# Interface mutations in an antibody Fv designed against a phosphopantetheine-binding protein

The target was a phosphopantetheine-binding protein from Halobacteria.

Target sequence: MAESVSDTIQNIIATVTRVDTDEFDGDTHFQDDLDVASLQIVEIAELTIQEVDGVVEIPDDDLVELETVADFTAYVEERAEPKAAN

Starting Fv, numbered sequentially along each chain: VH: QVQLLESGGKLVKPGGSLRLSCAASGFEFDEYPMIWIRQAPGKGLEWISYISGKGDRTIYADSLMGRFTISRDNAKNSLYLQMNSLRTEDTAVYYCARDLGPRGLLRGDDNDFSHWGQGTLVTVSS VL: DIVMTQSPLSLPVTPGEPASISCRSSQSLERFFGLNLLEWYLQKPGQSPQLLIYLAEYRQSGVPDRFSGSGSGTDFTLKISRVEAEDAGVYYCMQNVRPPFTFGGGTKVEIK

This is the structural model for those sequences.
Amino acid sequence: MAESVSDTIQNIIATVTRVDTDEFDGDTHFQDDLDVASLQIVEIAELTIQEVDGVVEIPDDDLVELETVADFTAYVEERAEPKAAN
Amino acid sequence: QVQLLESGGKLVKPGGSLRLSCAASGFEFDEYPMIWIRQAPGKGLEWISYISGKGDRTIYADSLMGRFTISRDNAKNSLYLQMNSLRTEDTAVYYCARDLGPRGLLRGDDNDFSHWGQGTLVTVSS
Amino acid sequence: DIVMTQSPLSLPVTPGEPASISCRSSQSLERFFGLNLLEWYLQKPGQSPQLLIYLAEYRQSGVPDRFSGSGSGTDFTLKISRVEAEDAGVYYCMQNVRPPFTFGGGTKVEIK
């Protein structure tokens, strides 16, 4: 089953935060809207590194700047690759 | 060390109310969502409620029929379960636990932390 | 709700022998590509449950390597390669996909 990077991220967020994917969108804030604790955002980041090709790390300095689902998704999409035709 | 200690379980008549407490220590309490799980005598485990770190979000098992309320006081490192309209079917040991997510939170000594408390017995009987 | 079904309900085992416990779910527990959100717990007599296995196959810190988890989708297995007296208790599987988080009915392992 092929999933987009955005679909994978939505599933990871939903699983960690215990919120259905239809109850948040890109404008949703991790802390203010989902009450995501610091350790939960780290878990989201770690699962993303594991599941999304091309994302080898998300440094804490970057992670603290990612306030919304859209911010996080854009960060990951910029670094994710299907390894182009190598 | 991480510790969770439930209290408040006692014998209550059907229709009564009871508030359970869970005292937390040894970790940053407000960094963790919390859950309540129960086990009727001689029976299996049933997840019943969840609360987010700041307490802004809560989830309940449908089987509770709106009779229970989870809450937390982060200044006191305490988790609560308010139980109303108690029924004989609510007789159980009640455990509190941290919700560590699918991988368990991966910081520091967190790998030691799939701790449930020791439980507190609620008996609902005439 | 995702229904979790365990078998057997009771499993008497001679010390030193292997044991195998099955858990089936009514829906796939695969949430992330290749990862199954299935946990195994042991409740020893008189104790609260303790986590043994997460993500179907990874041992929690401090759990002996004689415990192993396997399976995917809807079918999962916990194996104990050589059962010891301290392994007695009730084993539960649990799905960690979405609320309500549901447990299997338990498998009581007894040492003969």

All structures and binding effects described here were predicted by computation rather than measured.

## The Arg18 and Asp35 loops of the target

The first trial, light Pro99Leu in CDR-L3, was predicted to improve binding. Proline had only grazed target Arg18, whereas leucine packed against it, probably because its longer side chain could reach the arginine's aliphatic stem. Heavy Glu31 and Tyr50 gained hydrogen bonds to the backbone of target Leu39 and Thr17, respectively, although heavy Ile59 lost its packing against target Arg18. This variant became the baseline.

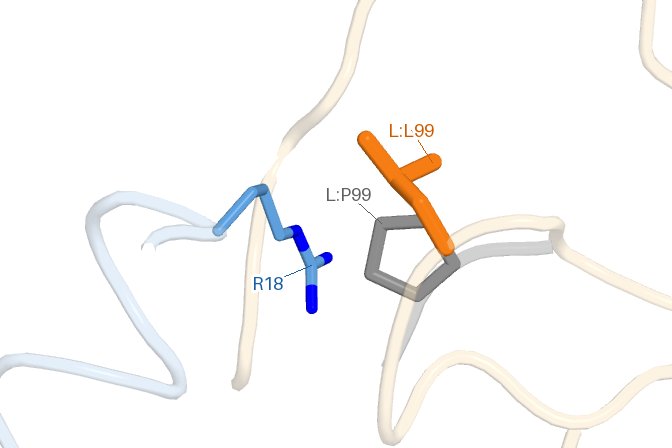
Light Pro99Leu beside target Arg18, with the old side chain in gray, the new one in orange and the target in blue. Here and below, any dashes link polar atoms that lie close in one sampled model; only those that persist from model to model count as bonds in the text.

With heavy Ser52Leu + Asp99Thr, computed binding went down sharply. Ser52 in CDR-H2 had hydrogen-bonded to target Asp35, and Asp99 in CDR-H3 had formed a salt bridge with target Arg18. A leucine side chain cannot donate that bond, and threonine carries no charge. Either loss could have been responsible, but the variant could not be placed reliably on the target and was discarded.

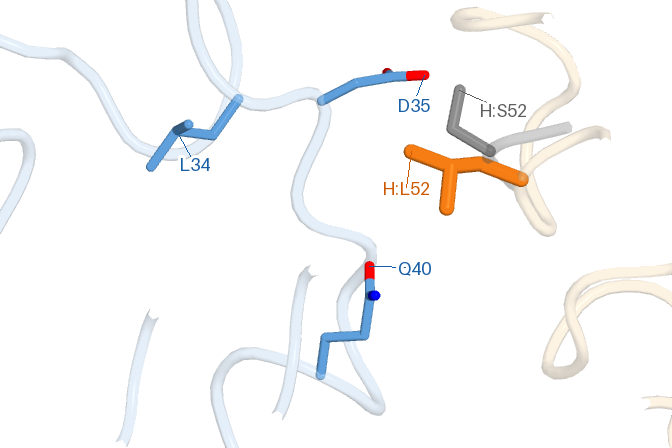
Heavy Ser52Leu with target Leu34, Asp35 and Gln40.

The calculation strongly disfavored heavy Ser52Asn + Arg57Tyr, and the baseline stood. Heavy Arg57 had hydrogen-bonded to the backbone of target Thr17 and lain against Leu34 and Asp35. A rigid ring may have been unable to follow the same path, and asparagine, though polar, may have been too large for the serine site. The modelled complex was too uncertain to distinguish these possibilities.

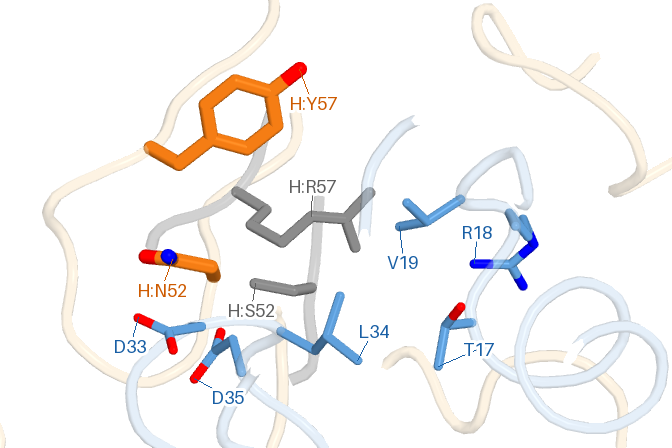
Heavy Ser52Asn + Arg57Tyr with target Thr17, Arg18, Leu34 and Asp35.

## CDR-L1 against the target helices

Light Phe33Asp caused a large decrease in predicted affinity and was not kept. The backbone of Phe33 had hydrogen-bonded to target Glu51. Aspartate lost that bond and brought its own negative charge close to the glutamate, making electrostatic repulsion a likely explanation.

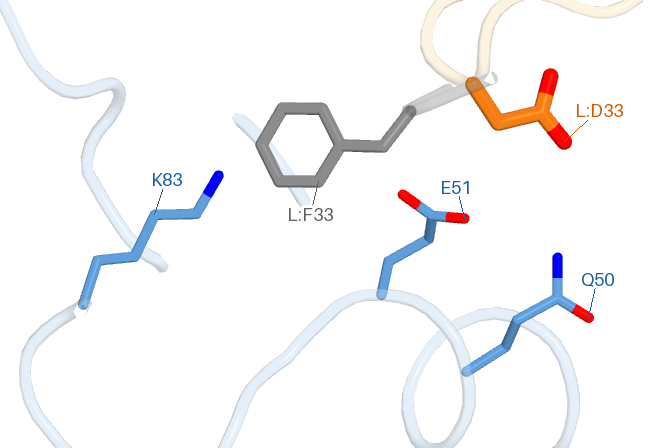
Light Phe33Asp near target Gln50, Glu51 and Lys83.

Light Arg31Leu + Phe32Ser was predicted to be tolerated, with essentially no change in binding. Phe32 had spread across target Asn11, Ile12, Thr15, Leu47 and Glu51, while serine retained only Glu51, to which it hydrogen-bonded. Leu31, however, settled against target Asn11 and Thr15, whereas Arg31 had made no persistent contact in the baseline. The new interactions may have compensated for the missing ring. The baseline was retained.

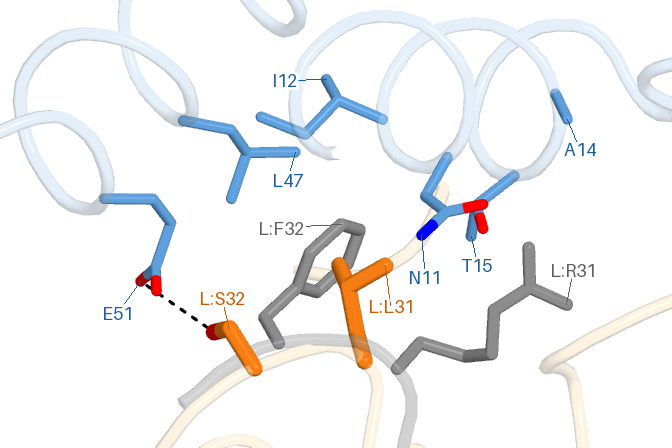
Light Arg31Leu + Phe32Ser facing target Asn11, Ile12, Thr15, Leu47 and Glu51.

## CDR-H2 and the surface around target Thr15

Heavy Tyr50Arg + Arg57Gln was predicted to impair binding severely and was set aside. Both original residues had hydrogen-bonded to the backbone of target Thr17, and the tyrosine had also rested against Arg18. No dependable binding geometry emerged, but a positive charge beside target Arg18 and a shorter reach at heavy position 57 were both plausible liabilities.

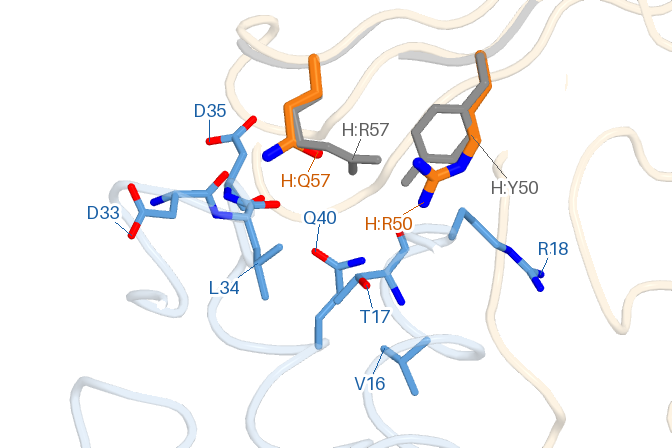
Heavy Tyr50Arg + Arg57Gln superimposed on the baseline pose, with target Thr17, Arg18, Leu34 and Asp35.

Predicted affinity decreased steeply for heavy Gly53Arg + Gly55Ser, leaving the baseline unchanged. Gly53 had lain at the edge of contact with target Asp35, and the Gly55 backbone had hydrogen-bonded to it. Glycine allows tight turns and takes little room, so the added side chains may have distorted or crowded this loop. The variant's placement was too uncertain to confirm this.

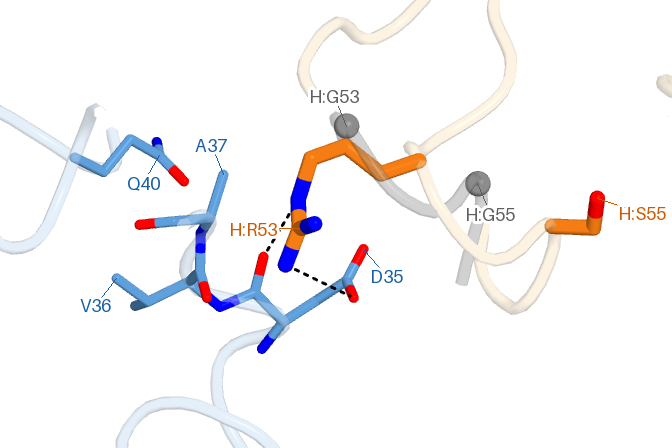
Heavy Gly53Arg + Gly55Ser with target Asp35, Val36, Ala37 and Gln40.

Light Leu37Arg, in CDR-L1, was predicted to be highly damaging and was rejected. Leucine had only brushed target Thr15, and the mutant yielded no trustworthy complex, so the contacts did not explain the effect. A long, charged side chain may have disturbed packing among the antibody's own loops.

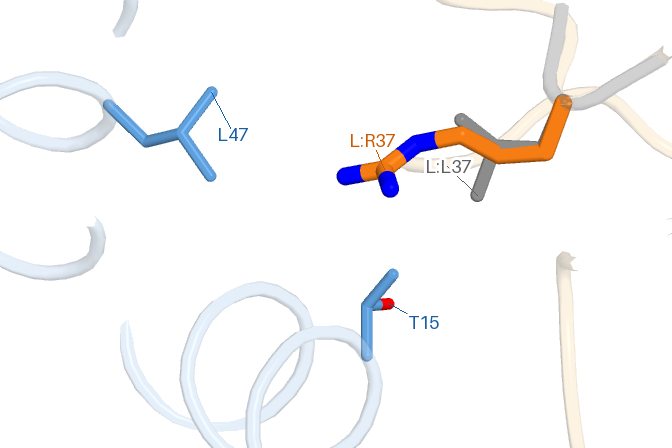
Light Leu37Arg superimposed on the baseline pose, near target Thr15 and Leu47.

## Contacts with target Gln40 and Arg18

For heavy Pro33Gly + light Phe32Ser, computed binding went far down, and the pair was dropped. Heavy Pro33 in CDR-H1 had packed against target Gln40, and light Phe32 had covered the patch around target Ile12 and Leu47. Both mutations removed nonpolar surface, and the binding mode became uncertain. The earlier tolerance of light Ser32 did not single out the glycine as the cause, because light Leu31 had then been present.

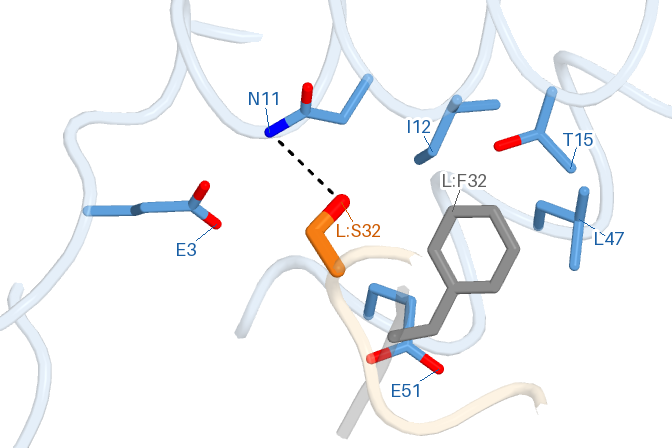
Light Phe32Ser with target Asn11, Ile12, Thr15, Leu47 and Glu51.

Heavy Asp99Asn + Leu106Phe, both in CDR-H3, was strongly disfavored by the calculation and was not adopted. Asparagine resembles aspartate in shape but cannot form its salt bridge with target Arg18, while Leu106 had held no stable target contact. The variant had no well-defined pose. Both neutral replacements of heavy Asp99 had now fared poorly, suggesting that its charge mattered, although neither was tested alone.

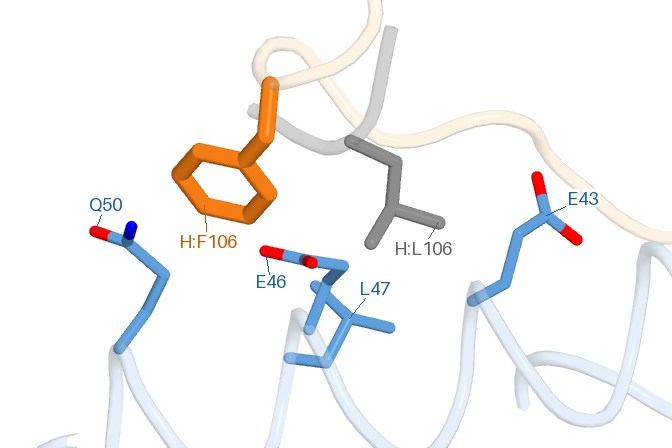
Heavy Leu106Phe with target Glu43, Glu46, Leu47 and Gln50.

## The heavy-chain loops near target Asp35, Gln40 and Glu43

Predicted affinity increased with heavy Lys54Asn + Asp56Lys. Both positions kept their backbone hydrogen bonds to target Asp35, although heavy residues 54 and 57 no longer packed against it. Asp56 had held a negative charge close to that carboxylate, and lysine preserved the packing without the like charge. Relief of repulsion was thus a reasonable inference, though the mutations were not separated. Elsewhere, light Arg31 and Phe33 gained backbone hydrogen bonds to target Asn11 and Gln50, respectively. Both mutations joined light Leu99 in the baseline.

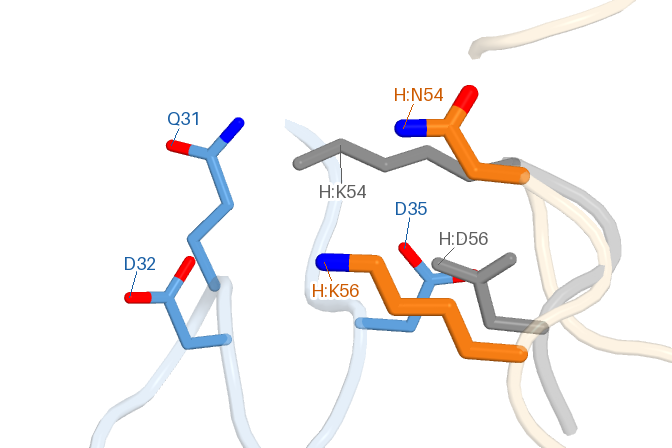
Heavy Lys54Asn + Asp56Lys beside target Gln31, Asp32 and Asp35.

Heavy Gly101Leu in CDR-H3 was predicted to impair binding greatly and was not carried forward. Glycine had made glancing contact with target Arg18 and Glu43, and leucine merely skimmed Thr15, Val16 and Glu43. Meanwhile, heavy Arg103 lost its packing against target Leu47, and heavy Gly55 lost its bond to target Asp35. The added bulk appeared to shift the interface without finding a pocket.

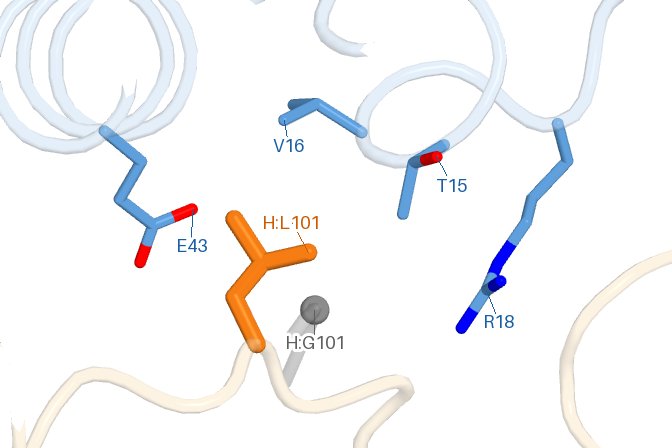
Heavy Gly101Leu among target Thr15, Val16, Arg18 and Glu43.

Computed binding went down markedly with heavy Pro33Asn, so the proline stayed. Its ring had rested against target Gln40, and the mutant could not be positioned with confidence. Together with the earlier glycine variant, this single mutation suggested that the site depended on proline's compact nonpolar surface, its backbone restraint, or both.

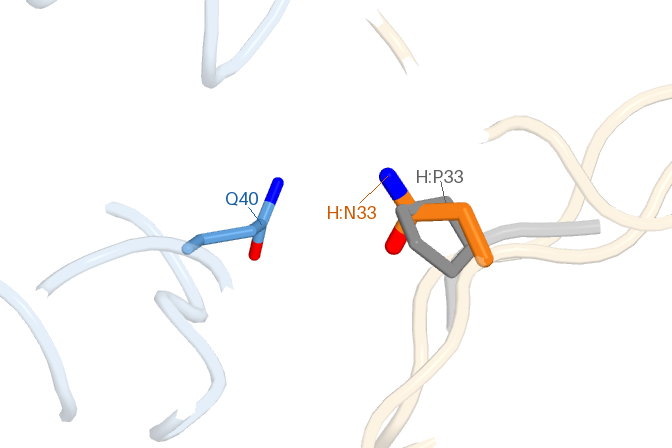
Heavy Pro33Asn beside target Gln40.

## The surroundings of target Asn11 and Ala37

Light Arg31Asp was predicted to be very damaging, and the baseline was kept. The arginine's backbone had hydrogen-bonded to target Asn11, whereas aspartate scarcely reached Thr15. Light Phe33 gained packing, but heavy Pro33, Tyr50 and Arg57 lost theirs against target Gln40, Arg18 and Leu34, respectively. Since leucine had been tolerated here alongside light Ser32, adding a carboxylate near this acidic target may have mattered more than removing the arginine.

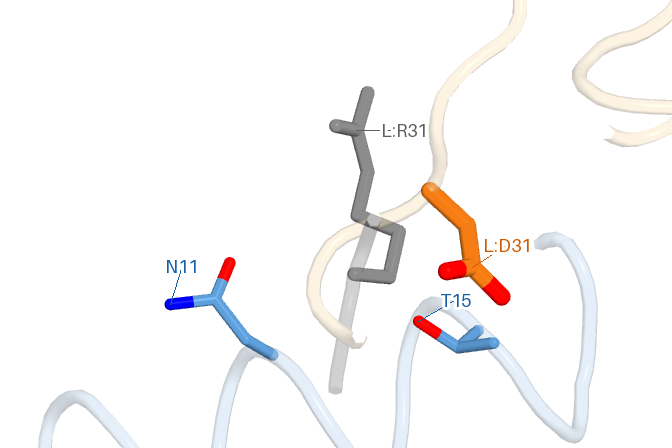
Light Arg31Asp with target Asn11 and Thr15.

Heavy Gly53Pro was favored by the calculation and entered the baseline. Where glycine had hardly met target Asp35, proline packed against Asp35, Ala37 and Gln40. The neighboring CDR-H2 hydrogen bonds survived, although light Phe33 lost its bond to target Gln50. The compact ring probably filled a small space and may have stiffened the turn, in a way that the long arginine tried earlier with heavy Ser55 could not.

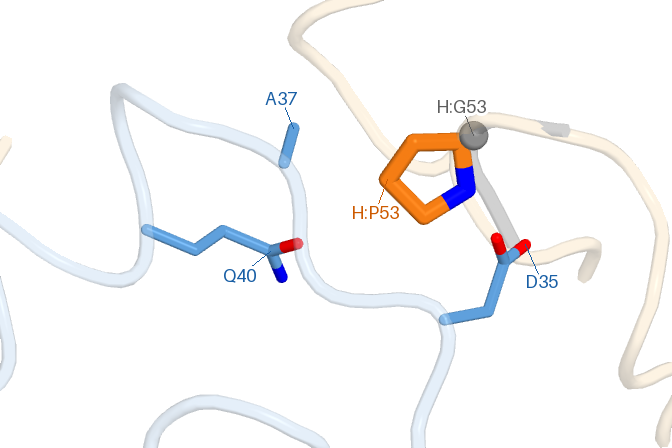
Heavy Gly53Pro with target Asp35, Ala37 and Gln40.

## The interface as a whole

The best design combined light Pro99Leu with heavy Gly53Pro + Lys54Asn + Asp56Lys, and its predicted binding was far better than that of the starting Fv.

Final sequences: VH: QVQLLESGGKLVKPGGSLRLSCAASGFEFDEYPMIWIRQAPGKGLEWISYISPNGKRTIYADSLMGRFTISRDNAKNSLYLQMNSLRTEDTAVYYCARDLGPRGLLRGDDNDFSHWGQGTLVTVSS VL: DIVMTQSPLSLPVTPGEPASISCRSSQSLERFFGLNLLEWYLQKPGQSPQLLIYLAEYRQSGVPDRFSGSGSGTDFTLKISRVEAEDAGVYYCMQNVRLPFTFGGGTKVEIK

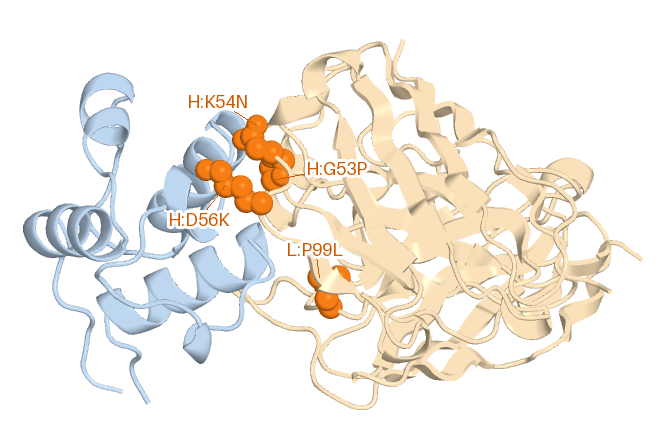
The final complex, with the target in pale blue, the binder in pale orange and side chains that differ from the start as orange spheres.

The predictions favored a binder that enclosed target Arg18 and Asp35. Around Arg18, this meant a carboxylate at heavy position 99, hydrogen bonding from light Asn96, and aromatic or aliphatic packing from heavy Tyr50, light Leu99 and light Phe101. Around Asp35, it meant a small hydrogen-bond donor at heavy position 52, proline at 53, and backbone bonds from 54 to 56, with Asn54 and Lys56 preferred as a pair. Heavy Arg57 and Pro33 extended the interface to target Thr17 and Gln40, while the helical patch near target Thr15 suited a hydrophobic side chain from light position 32 or 31.

The predictions argued against aspartate at light positions 31 and 33, arginine at light 37, bulk at heavy 101 and replacement of heavy Pro33. Less directly, because the evidence came from paired mutations, they also favored leaving heavy Tyr50, Ser52, Gly55, Arg57 and Asp99 intact.